# Fitting a nanobody to a methionine sulfoxide reductase

A cysteine sits in a glycine-rich loop, with a tryptophan close behind it. It marks the site we examine on peptide-methionine (R)-S-oxide reductase from Acidimicrobiales, an enzyme that repairs oxidized methionine. Every structure and outcome here is computed, and nothing rests on a binding measurement.

The target, possibly one domain of the protein: MQVSDHPDYRRTVETSSTTPDLTPDRATGLTPEQKRAAHAAANPDLSERLDAMAWHCTQEAGTEQAFTGIYWDEKRAGTYRCASCDATLFDSDDKFDSGCGWPSFTAPTHDRPTGEDVVDARTDSSHGMVRVETTCSACGAHLGHVFPDGPEPTGDRYCINSACIILEER

The starting nanobody: QVQLQESGGGLVQPGGSLRLSCAASGSIASIPGLGWYRQPPGKQREWVATINSGGITYYADSVKGRFAISRDNAKNTVYLQMNDLKPEDTAVYYCNARDFDSNSWGQGTQVTVSS

A model of the two together, with the target as the first chain:
Amino acid sequence: MQVSDHPDYRRTVETSSTTPDLTPDRATGLTPEQKRAAHAAANPDLSERLDAMAWHCTQEAGTEQAFTGIYWDEKRAGTYRCASCDATLFDSDDKFDSGCGWPSFTAPTHDRPTGEDVVDARTDSSHGMVRVETTCSACGAHLGHVFPDGPEPTGDRYCINSACIILEER
Amino acid sequence: QVQLQESGGGLVQPGGSLRLSCAASGSIASIPGLGWYRQPPGKQREWVATINSGGITYYADSVKGRFAISRDNAKNTVYLQMNDLKPEDTAVYYCNARDFDSNSWGQGTQVTVSS
């Protein structure tokens, strides 16, 4: 369940004094993988509530095919909540047409009274490729990646799997 | 990483047509997102059209029905046919090759729609 669940990433994290922490948890000291494990333990029906693509993306860091998700061309006003834990992550006011085939946002929502970050970012060191993975700060769900090729005012493009979010229309 | 070069820009009157070409230095057959973007004067770059590896096309609302993207995999070339051009279409047009975690850009070609 904990360390005995065999994720290679967990073993790497457990030796963190000699291995750079790819995704430091600024708030709790937990990695996204640890947050996902804790969330799944607290929510035993999670695998039944999430459809296969949502599970693949949020829990296994998968990526849906471009232009196959339901939100890449979505225009309705509202908030986008984490499919895994229901935390509010993005607002339609920050959504833009990126043309990449996935829903894209200039920033996570800032509509928290405390100003807490709702989306965490970490370097993803895939072989020969450097990307910045985005995860739900509350539950560790994988969401997608952020790129520095977005529009003003932020310059960022949060490229998010539709399967990882649910629109609450306003 | 494929290199991209746009051509075919120019000056055209409102209501006119123009065809842009984008030559790639290598195979485009498996690239999932080939597209066109534009940067109007004083504004940010915005998406125009995308064609996937299966030939399915997608358009921004502002150009639907007026622009047509196509690809010729044998020539490693992407095209943008622009019809019924309006002053608002004035921009530098950029070709782009993209997947989920990477993209390549051309140098751009100027399109000016002016009476």
């Amino acid at each position: 369940m904990q360390v005995s669940d065999h994720p290679d990433y967990r073993r790497t994290v457990e030796t963190s004094s000699t291995t750079p922490d790819l995704t430091p948890d600024r708030a709790t000291g937990l990695t996204p993988e640890q947050k996902r494990a804790a969330h799944a333990a607290a929510n035993p029906d999670l695998s039944e509530r999430l459809d296969a693509m949502a599970w693949h993306c949020t829990q296994e860091a998968g990526t849906e095919q471009a232009f196959t998700g339901i939100y890449w061309d979505e225009k309705r006003a509202g908030t986008y909540r984490c499919a895994s834990c229901d935390a509010t992550l993005f607002d339609s006011d920050d959504k833009f047409d990126s043309g990449c085939g996935w829903p894209s946002f200039t920033a996570p929502t800032h509509d928290r009274p405390t100003g807490e970050d709702v989306v965490d970012a970490r370097t993803d060191s895939s072989h020969g490729m450097v990307r910045v993975e985005t995860t739900c700060s509350a539950c560790g769900a994988h969401l997608g990646h952020v790129f520095p090729d977005g529009p003003e005012p932020t310059g960022d493009r949060y490229c998010i799997n539709s399967a990882c979010i649910i629109l609450e229309e306003r | 990483q494929v290199q991209l070069q746009e051509s075919g820009g120019g000056l055209v009157q409102p209501g006119g047509s123009l065809r842009l070409s984008c030559a790639a230095s290598g195979s485009i057959a498996s690239i999932p997102g080939l597209g066109w973007y534009r940067q109007p004067p004083g504004k940010q770059r915005e998406w125009v059209a995308t064609i996937n590896s299966g030939g399915i096309t997608y358009y921004a609302d502002s150009v639907k029905g007026r622009f047509a993207i196509s690809r010729d995999n044998a020539k490693n070339t992407v095209y943008l046919q622009m019809n019924d051009l309006k002053p608002e279409d004035t921009a530098v047009y950029y070709c782009n090759a993209r997947d989920f975690d990477s993209n390549s850009w051309g140098q751009g070609t100027q399109v000016t729609v002016s009476s």

Numbering runs sequentially along each chain, not by an antibody scheme. At the start, the binder's framework residues Y37 and Q44 hydrogen-bond to the backbone of target S98 and E152, while its W47 lies against target W72 and D97 to G99. CDR2 covers the target's F67 and W72. CDR3 reaches target C100, W102, F147 and D149, among others.

A script chooses the substitutions. Each step is made on, and compared with, the best design so far: the incumbent.

## Step 1

Q: What happens with Y58→A in CDR2 and D101→N in CDR3?

A: The variant is predicted to bind far more weakly, and no reliable pose emerges. Binder Y58 rests on target F67 and W72, while binder D101 touches target M129, R131 and F147 and forms a salt bridge with R131. Alanine removes the ring and asparagine removes the charge, so either could be responsible. The starting design stays.

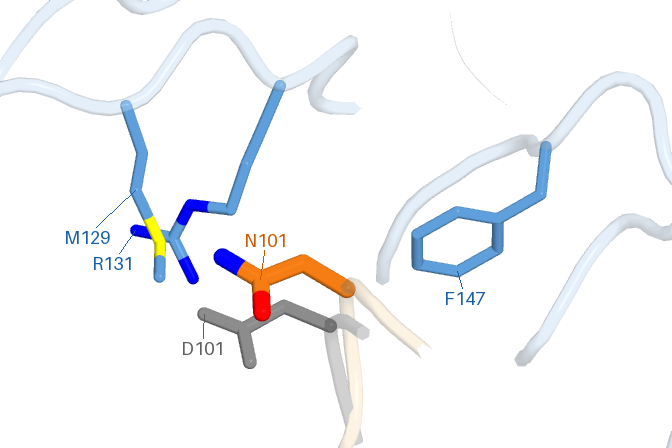
D101→N beside target M129, R131 and F147, with the old side chain gray, the new one orange and target residues blue. Throughout, dashed lines are the polar contacts of just the one model drawn; the text counts only contacts that most of the models share.

## Step 2

Q: What about Y58→N alone?

A: This is expected to hurt badly, leaving no convincing complex, and it is dropped. The change stands alone, so position 58 matters in itself. A small polar amide probably cannot replace the broad face that tyrosine offers to target F67 and W72.

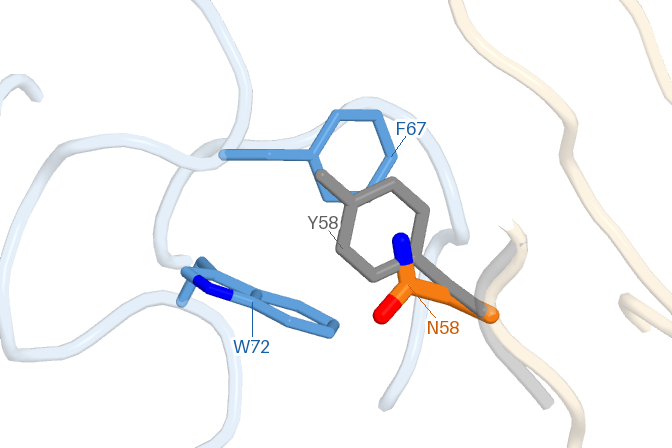
Y58→N with target F67 and W72.

## Step 3

Q: How do S102→T and N103→G, both in CDR3, fare?

A: The pair is predicted to bind more tightly and becomes the incumbent. Binder S102 had no lasting contact, whereas T102 settles against target F147 and D149. Glycine gives up N103's hydrogen bond to target D149, and binder F100 gains contact with target R131. Threonine's extra methyl may improve the fit, or glycine may let the loop relax; we cannot divide the credit.

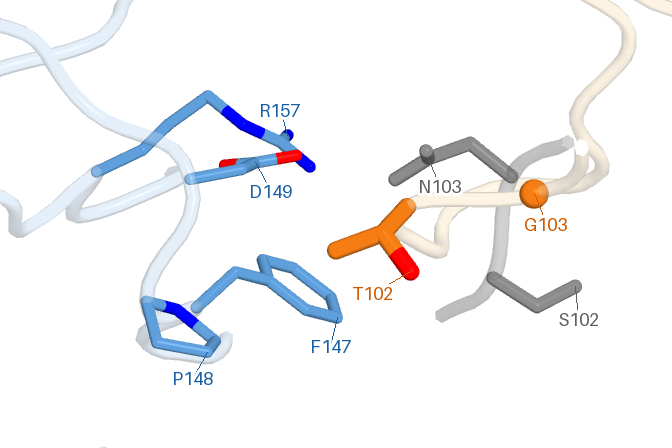
S102→T and N103→G near target F147, P148, D149 and R157, with the old binder laid onto the new pose.

## Step 4

Q: What follows from T50→V in CDR2 with R98→W in CDR3?

A: Predicted binding is much weaker, with no dependable pose, so neither is kept. Binder T50 touches target F67 and hydrogen-bonds to the backbone of target G99; valine has its shape but no hydroxyl. Binder R98 lies against target C100, near the like-charged target R157, and a rigid indole may not fit there.

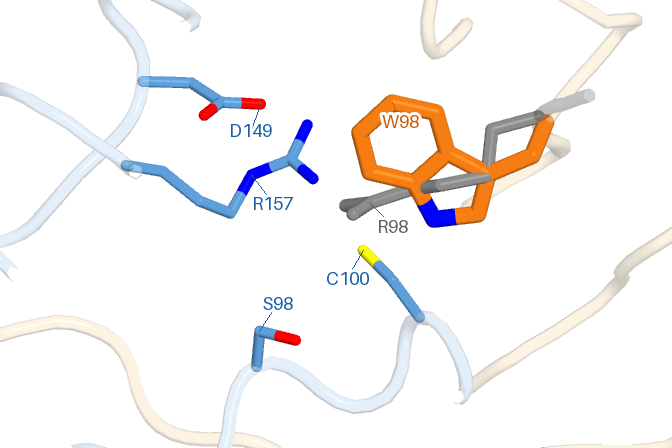
R98→W near target S98, C100, D149 and R157, with the variant laid onto the earlier pose.

## Step 5

Q: Suppose we combine P32→A in CDR1 with T102→S?

A: The combination is expected to hurt, and the incumbent stands. Position 32 holds no steady contact before or after. Where threonine sat against target F147 and D149, serine only grazes them, and binder F100 loses target R131. The missing methyl is a plausible cause, though replacing proline could also alter CDR1.

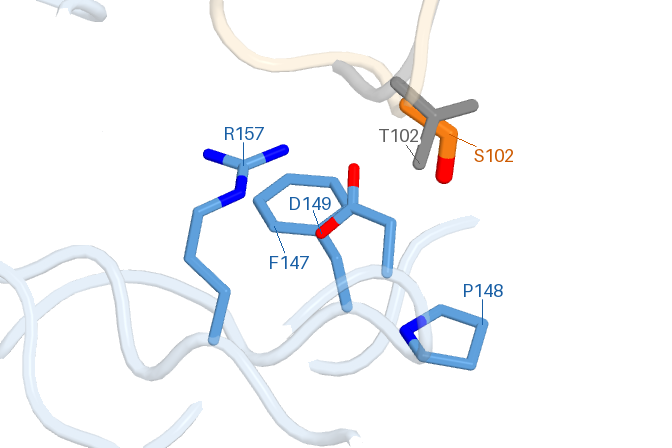
T102→S with target F147, P148, D149 and R157.

## Step 6

Q: What do S30→G and P32→D do in CDR1?

A: This design is predicted to bind more tightly, and both substitutions carry forward. Neither position steadily touches the target, before or after, so their contacts do not explain the gain. A change in loop shape or overall charge is possible.

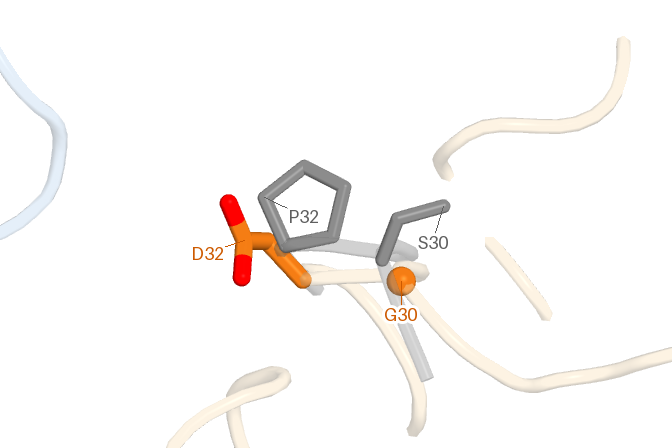
S30→G and P32→D, with no target residue close enough to draw.

## Step 7

Q: Where does T50→H with R98→Q leave us?

A: With far weaker predicted binding, no trustworthy pose and the same incumbent. In that incumbent, binder R98 now forms a salt bridge with target D149, which neutral glutamine cannot do. Histidine may also be too bulky where binder T50 meets target F67 and G99.

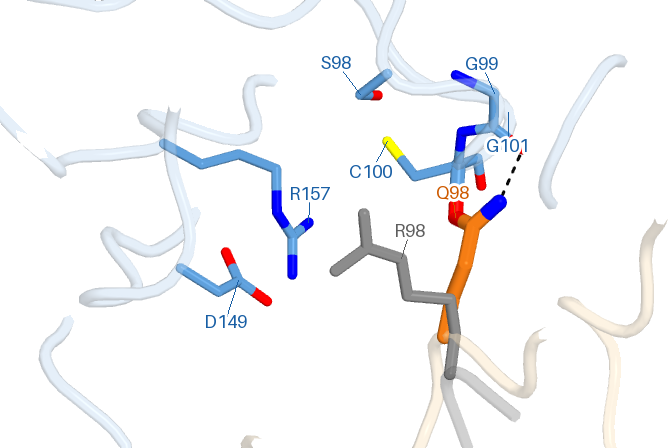
R98→Q near target S98, G99, C100, D149 and R157.

## Step 8

Q: And R98→Q by itself?

A: It too is expected to hurt greatly, and is discarded. Glutamine merely brushes target D149 and R157. Removing the positive charge beside target R157 might look attractive, but arginine's reach and its pairing with D149 appear to be worth more.

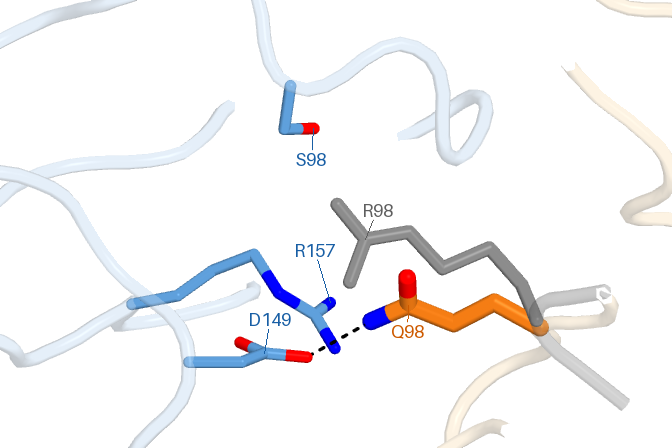
R98→Q with target S98, D149 and R157.

## Step 9

Q: How does R98→Y compare with the incumbent?

A: It is predicted to bind more weakly, so arginine stays. The salt bridge goes, the pose moves, and tyrosine lies against target C100, D149 and R157. The loss is smaller than with glutamine, perhaps because the ring's packing partly compensates.

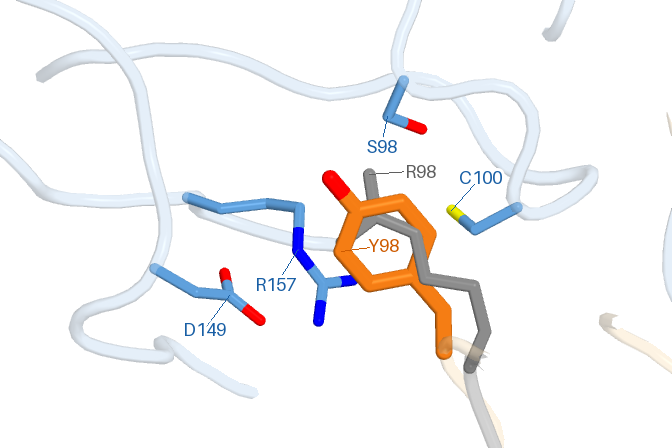
R98→Y near target S98, C100, D149 and R157, with the old binder laid onto the new pose.

## Step 10

Q: What comes of Y58→R together with R98→K?

A: A large loss of binding is predicted, no pose is credible, and both are set aside. Arginine replaces the ring facing target F67 and W72 with a flexible, charged chain. Lysine keeps a positive charge for target D149 but lacks arginine's forked tip. The change at 58 could suffice, so lysine cannot be judged separately.

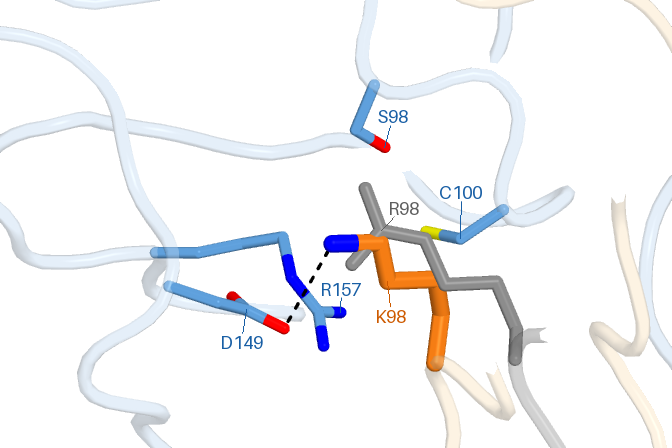
R98→K with target S98, C100, D149 and R157.

## Step 11

Q: What is the effect of Y58→S?

A: The variant is predicted to bind much more weakly and is not kept. It finds no settled pose. Serine retains a hydroxyl but cannot cover target F67 and W72, which suggests, as asparagine did, that the ring is what counts.

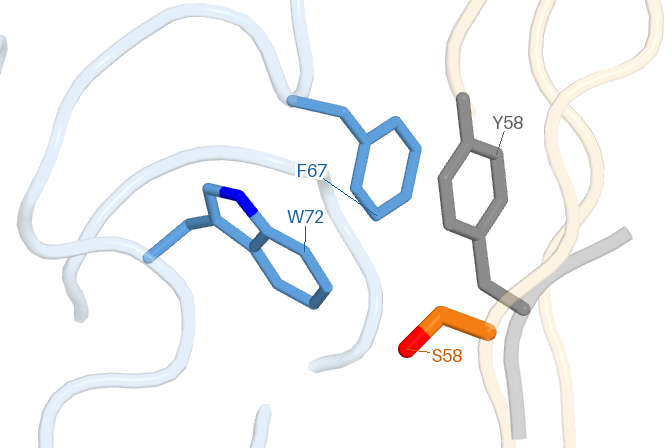
Y58→S with target F67 and W72.

## Step 12

Q: What if CDR2 takes both T50→D and Y58→W?

A: Together they are expected to hurt severely, with no reliable complex, and the incumbent holds. Aspartate would put a charge beside target F67 and the G99 backbone, where shedding water is probably costly. Tryptophan stays aromatic but may crowd target F67 and W72.

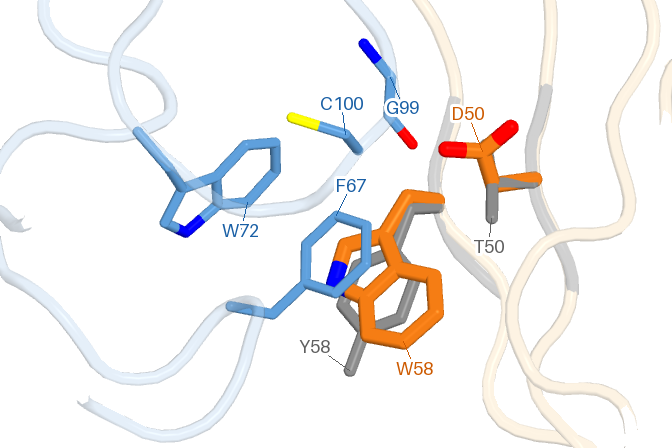
T50→D and Y58→W near target F67, W72, G99 and C100, with the variant laid onto the earlier pose.

## Step 13

Q: How about I56→S in CDR2 with T102→S?

A: Predicted binding is about the same, so the incumbent remains. Position 56 has no steady contact with either side chain. Binder S102 keeps touching target F147 and now hydrogen-bonds to target D149. Serine can apparently serve here in some settings, which cautions against blaming it alone for step 5.

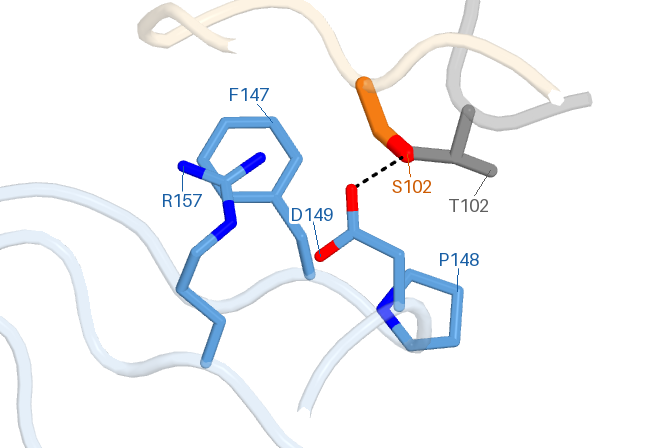
T102→S beside target F147, P148, D149 and R157.

## Step 14

Q: And if Y58→W is paired with T50→Q?

A: Far weaker binding is predicted, without a believable pose, and neither survives. Glutamine is neutral, but may be too long to reproduce threonine's fit against target F67 and G99. Tryptophan at 58 has appeared only alongside a change at 50, so its own effect remains uncertain.

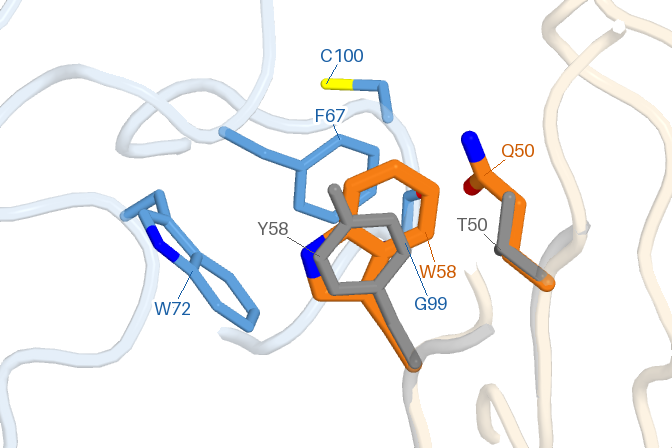
T50→Q and Y58→W near target F67, W72, G99 and C100, with the variant laid onto the earlier pose.

## Step 15

Q: What results from Y58→H with T102→S?

A: The pair is expected to hurt and is passed over. Histidine preserves contact with target F67 and W72, consistent with a preference for a ring of modest size. However, the pose shifts, binder R98 comes against target R157, and binder S102 only skims target F147 and D149. Either substitution could drive the loss.

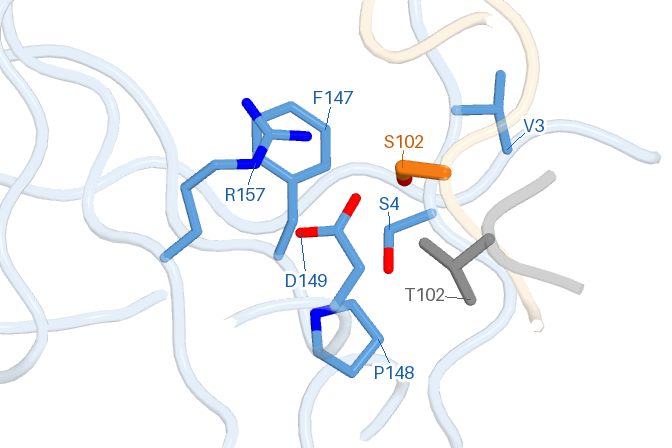
T102→S with target residues including F147, P148, D149 and R157.

## Step 16

Q: What does R98→N do?

A: It is predicted to bind far more weakly, with no clear pose, and R98 is retained. Asparagine is uncharged and shorter even than glutamine, so it probably supplies neither the pairing with target D149 nor the packing of tyrosine.

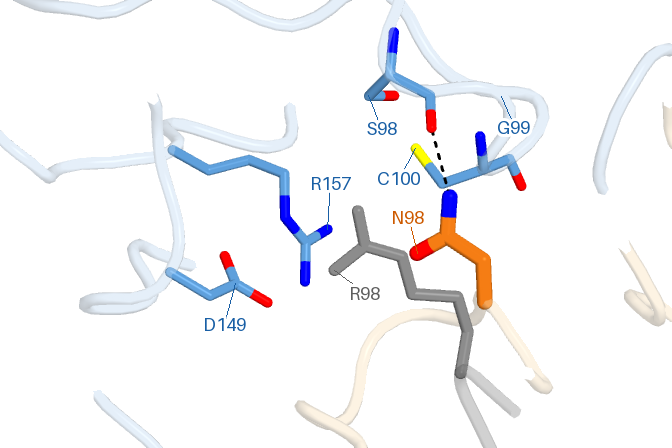
R98→N near target S98, G99, C100, D149 and R157.

## Step 17

Q: What happens with G33→Q in CDR1?

A: This is expected to help, and the variant becomes the incumbent. Glycine made no steady contact. Glutamine hydrogen-bonds to the backbone of target C100 and lies against target C100 and W102, while binder D101 gains a backbone hydrogen bond with target R157. Glutamine seems to fill unused space and bring an amide within reach of the loop.

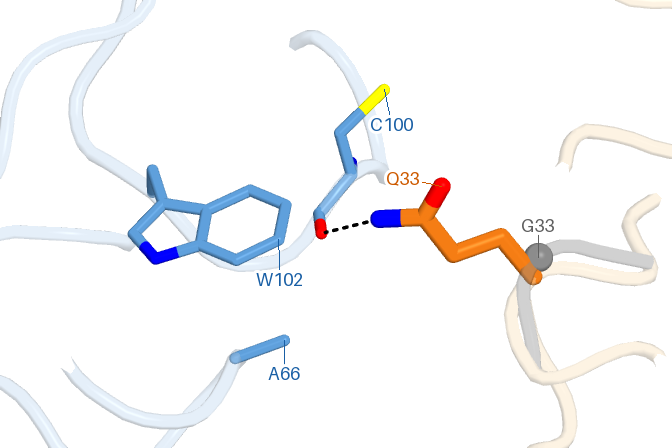
G33→Q with target A66, C100 and W102.

## The resulting design

The best design overall carries S30→G, P32→D, G33→Q, S102→T and N103→G. It is predicted to bind far more tightly than the start, with a confidently modelled interface.

Its sequence: QVQLQESGGGLVQPGGSLRLSCAASGSIAGIDQLGWYRQPPGKQREWVATINSGGITYYADSVKGRFAISRDNAKNTVYLQMNDLKPEDTAVYYCNARDFDTGSWGQGTQVTVSS

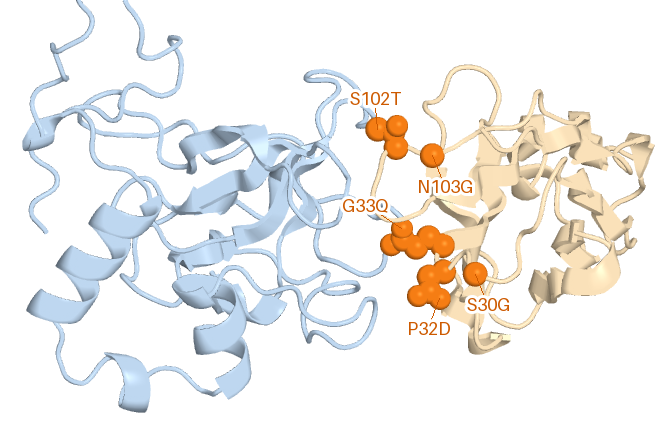
The final complex, with the target pale blue, the binder pale orange and side chains that differ from the start as orange spheres.

## What this target wants

The predictions favor hydrogen bonds to the backbone of the target's cysteine loop: binder Y37 and R98 to target S98, binder T50 to target G99, and binder Q33 to target C100. Binder W47 and F100 add aromatic packing on target W72 and W102 respectively, and binder Q44 holds target E152, though these three and Y37 are never varied.

At binder position 58, they favor tyrosine over target F67 and W72. At 98, they favor long, positive arginine paired with target D149, despite nearby target R157. At 102, a small hydroxyl-bearing residue suits target F147 and D149, with threonine making the steadier contact. G30, D32 and G103 arrive in favorable pairs without steady contacts of their own.

The predictions argue against small polar residues at 58 and neutral amides at 98. Small, polar T50 is also best left in place, although each of its replacements fares poorly only in company with another substitution, and none is tested alone.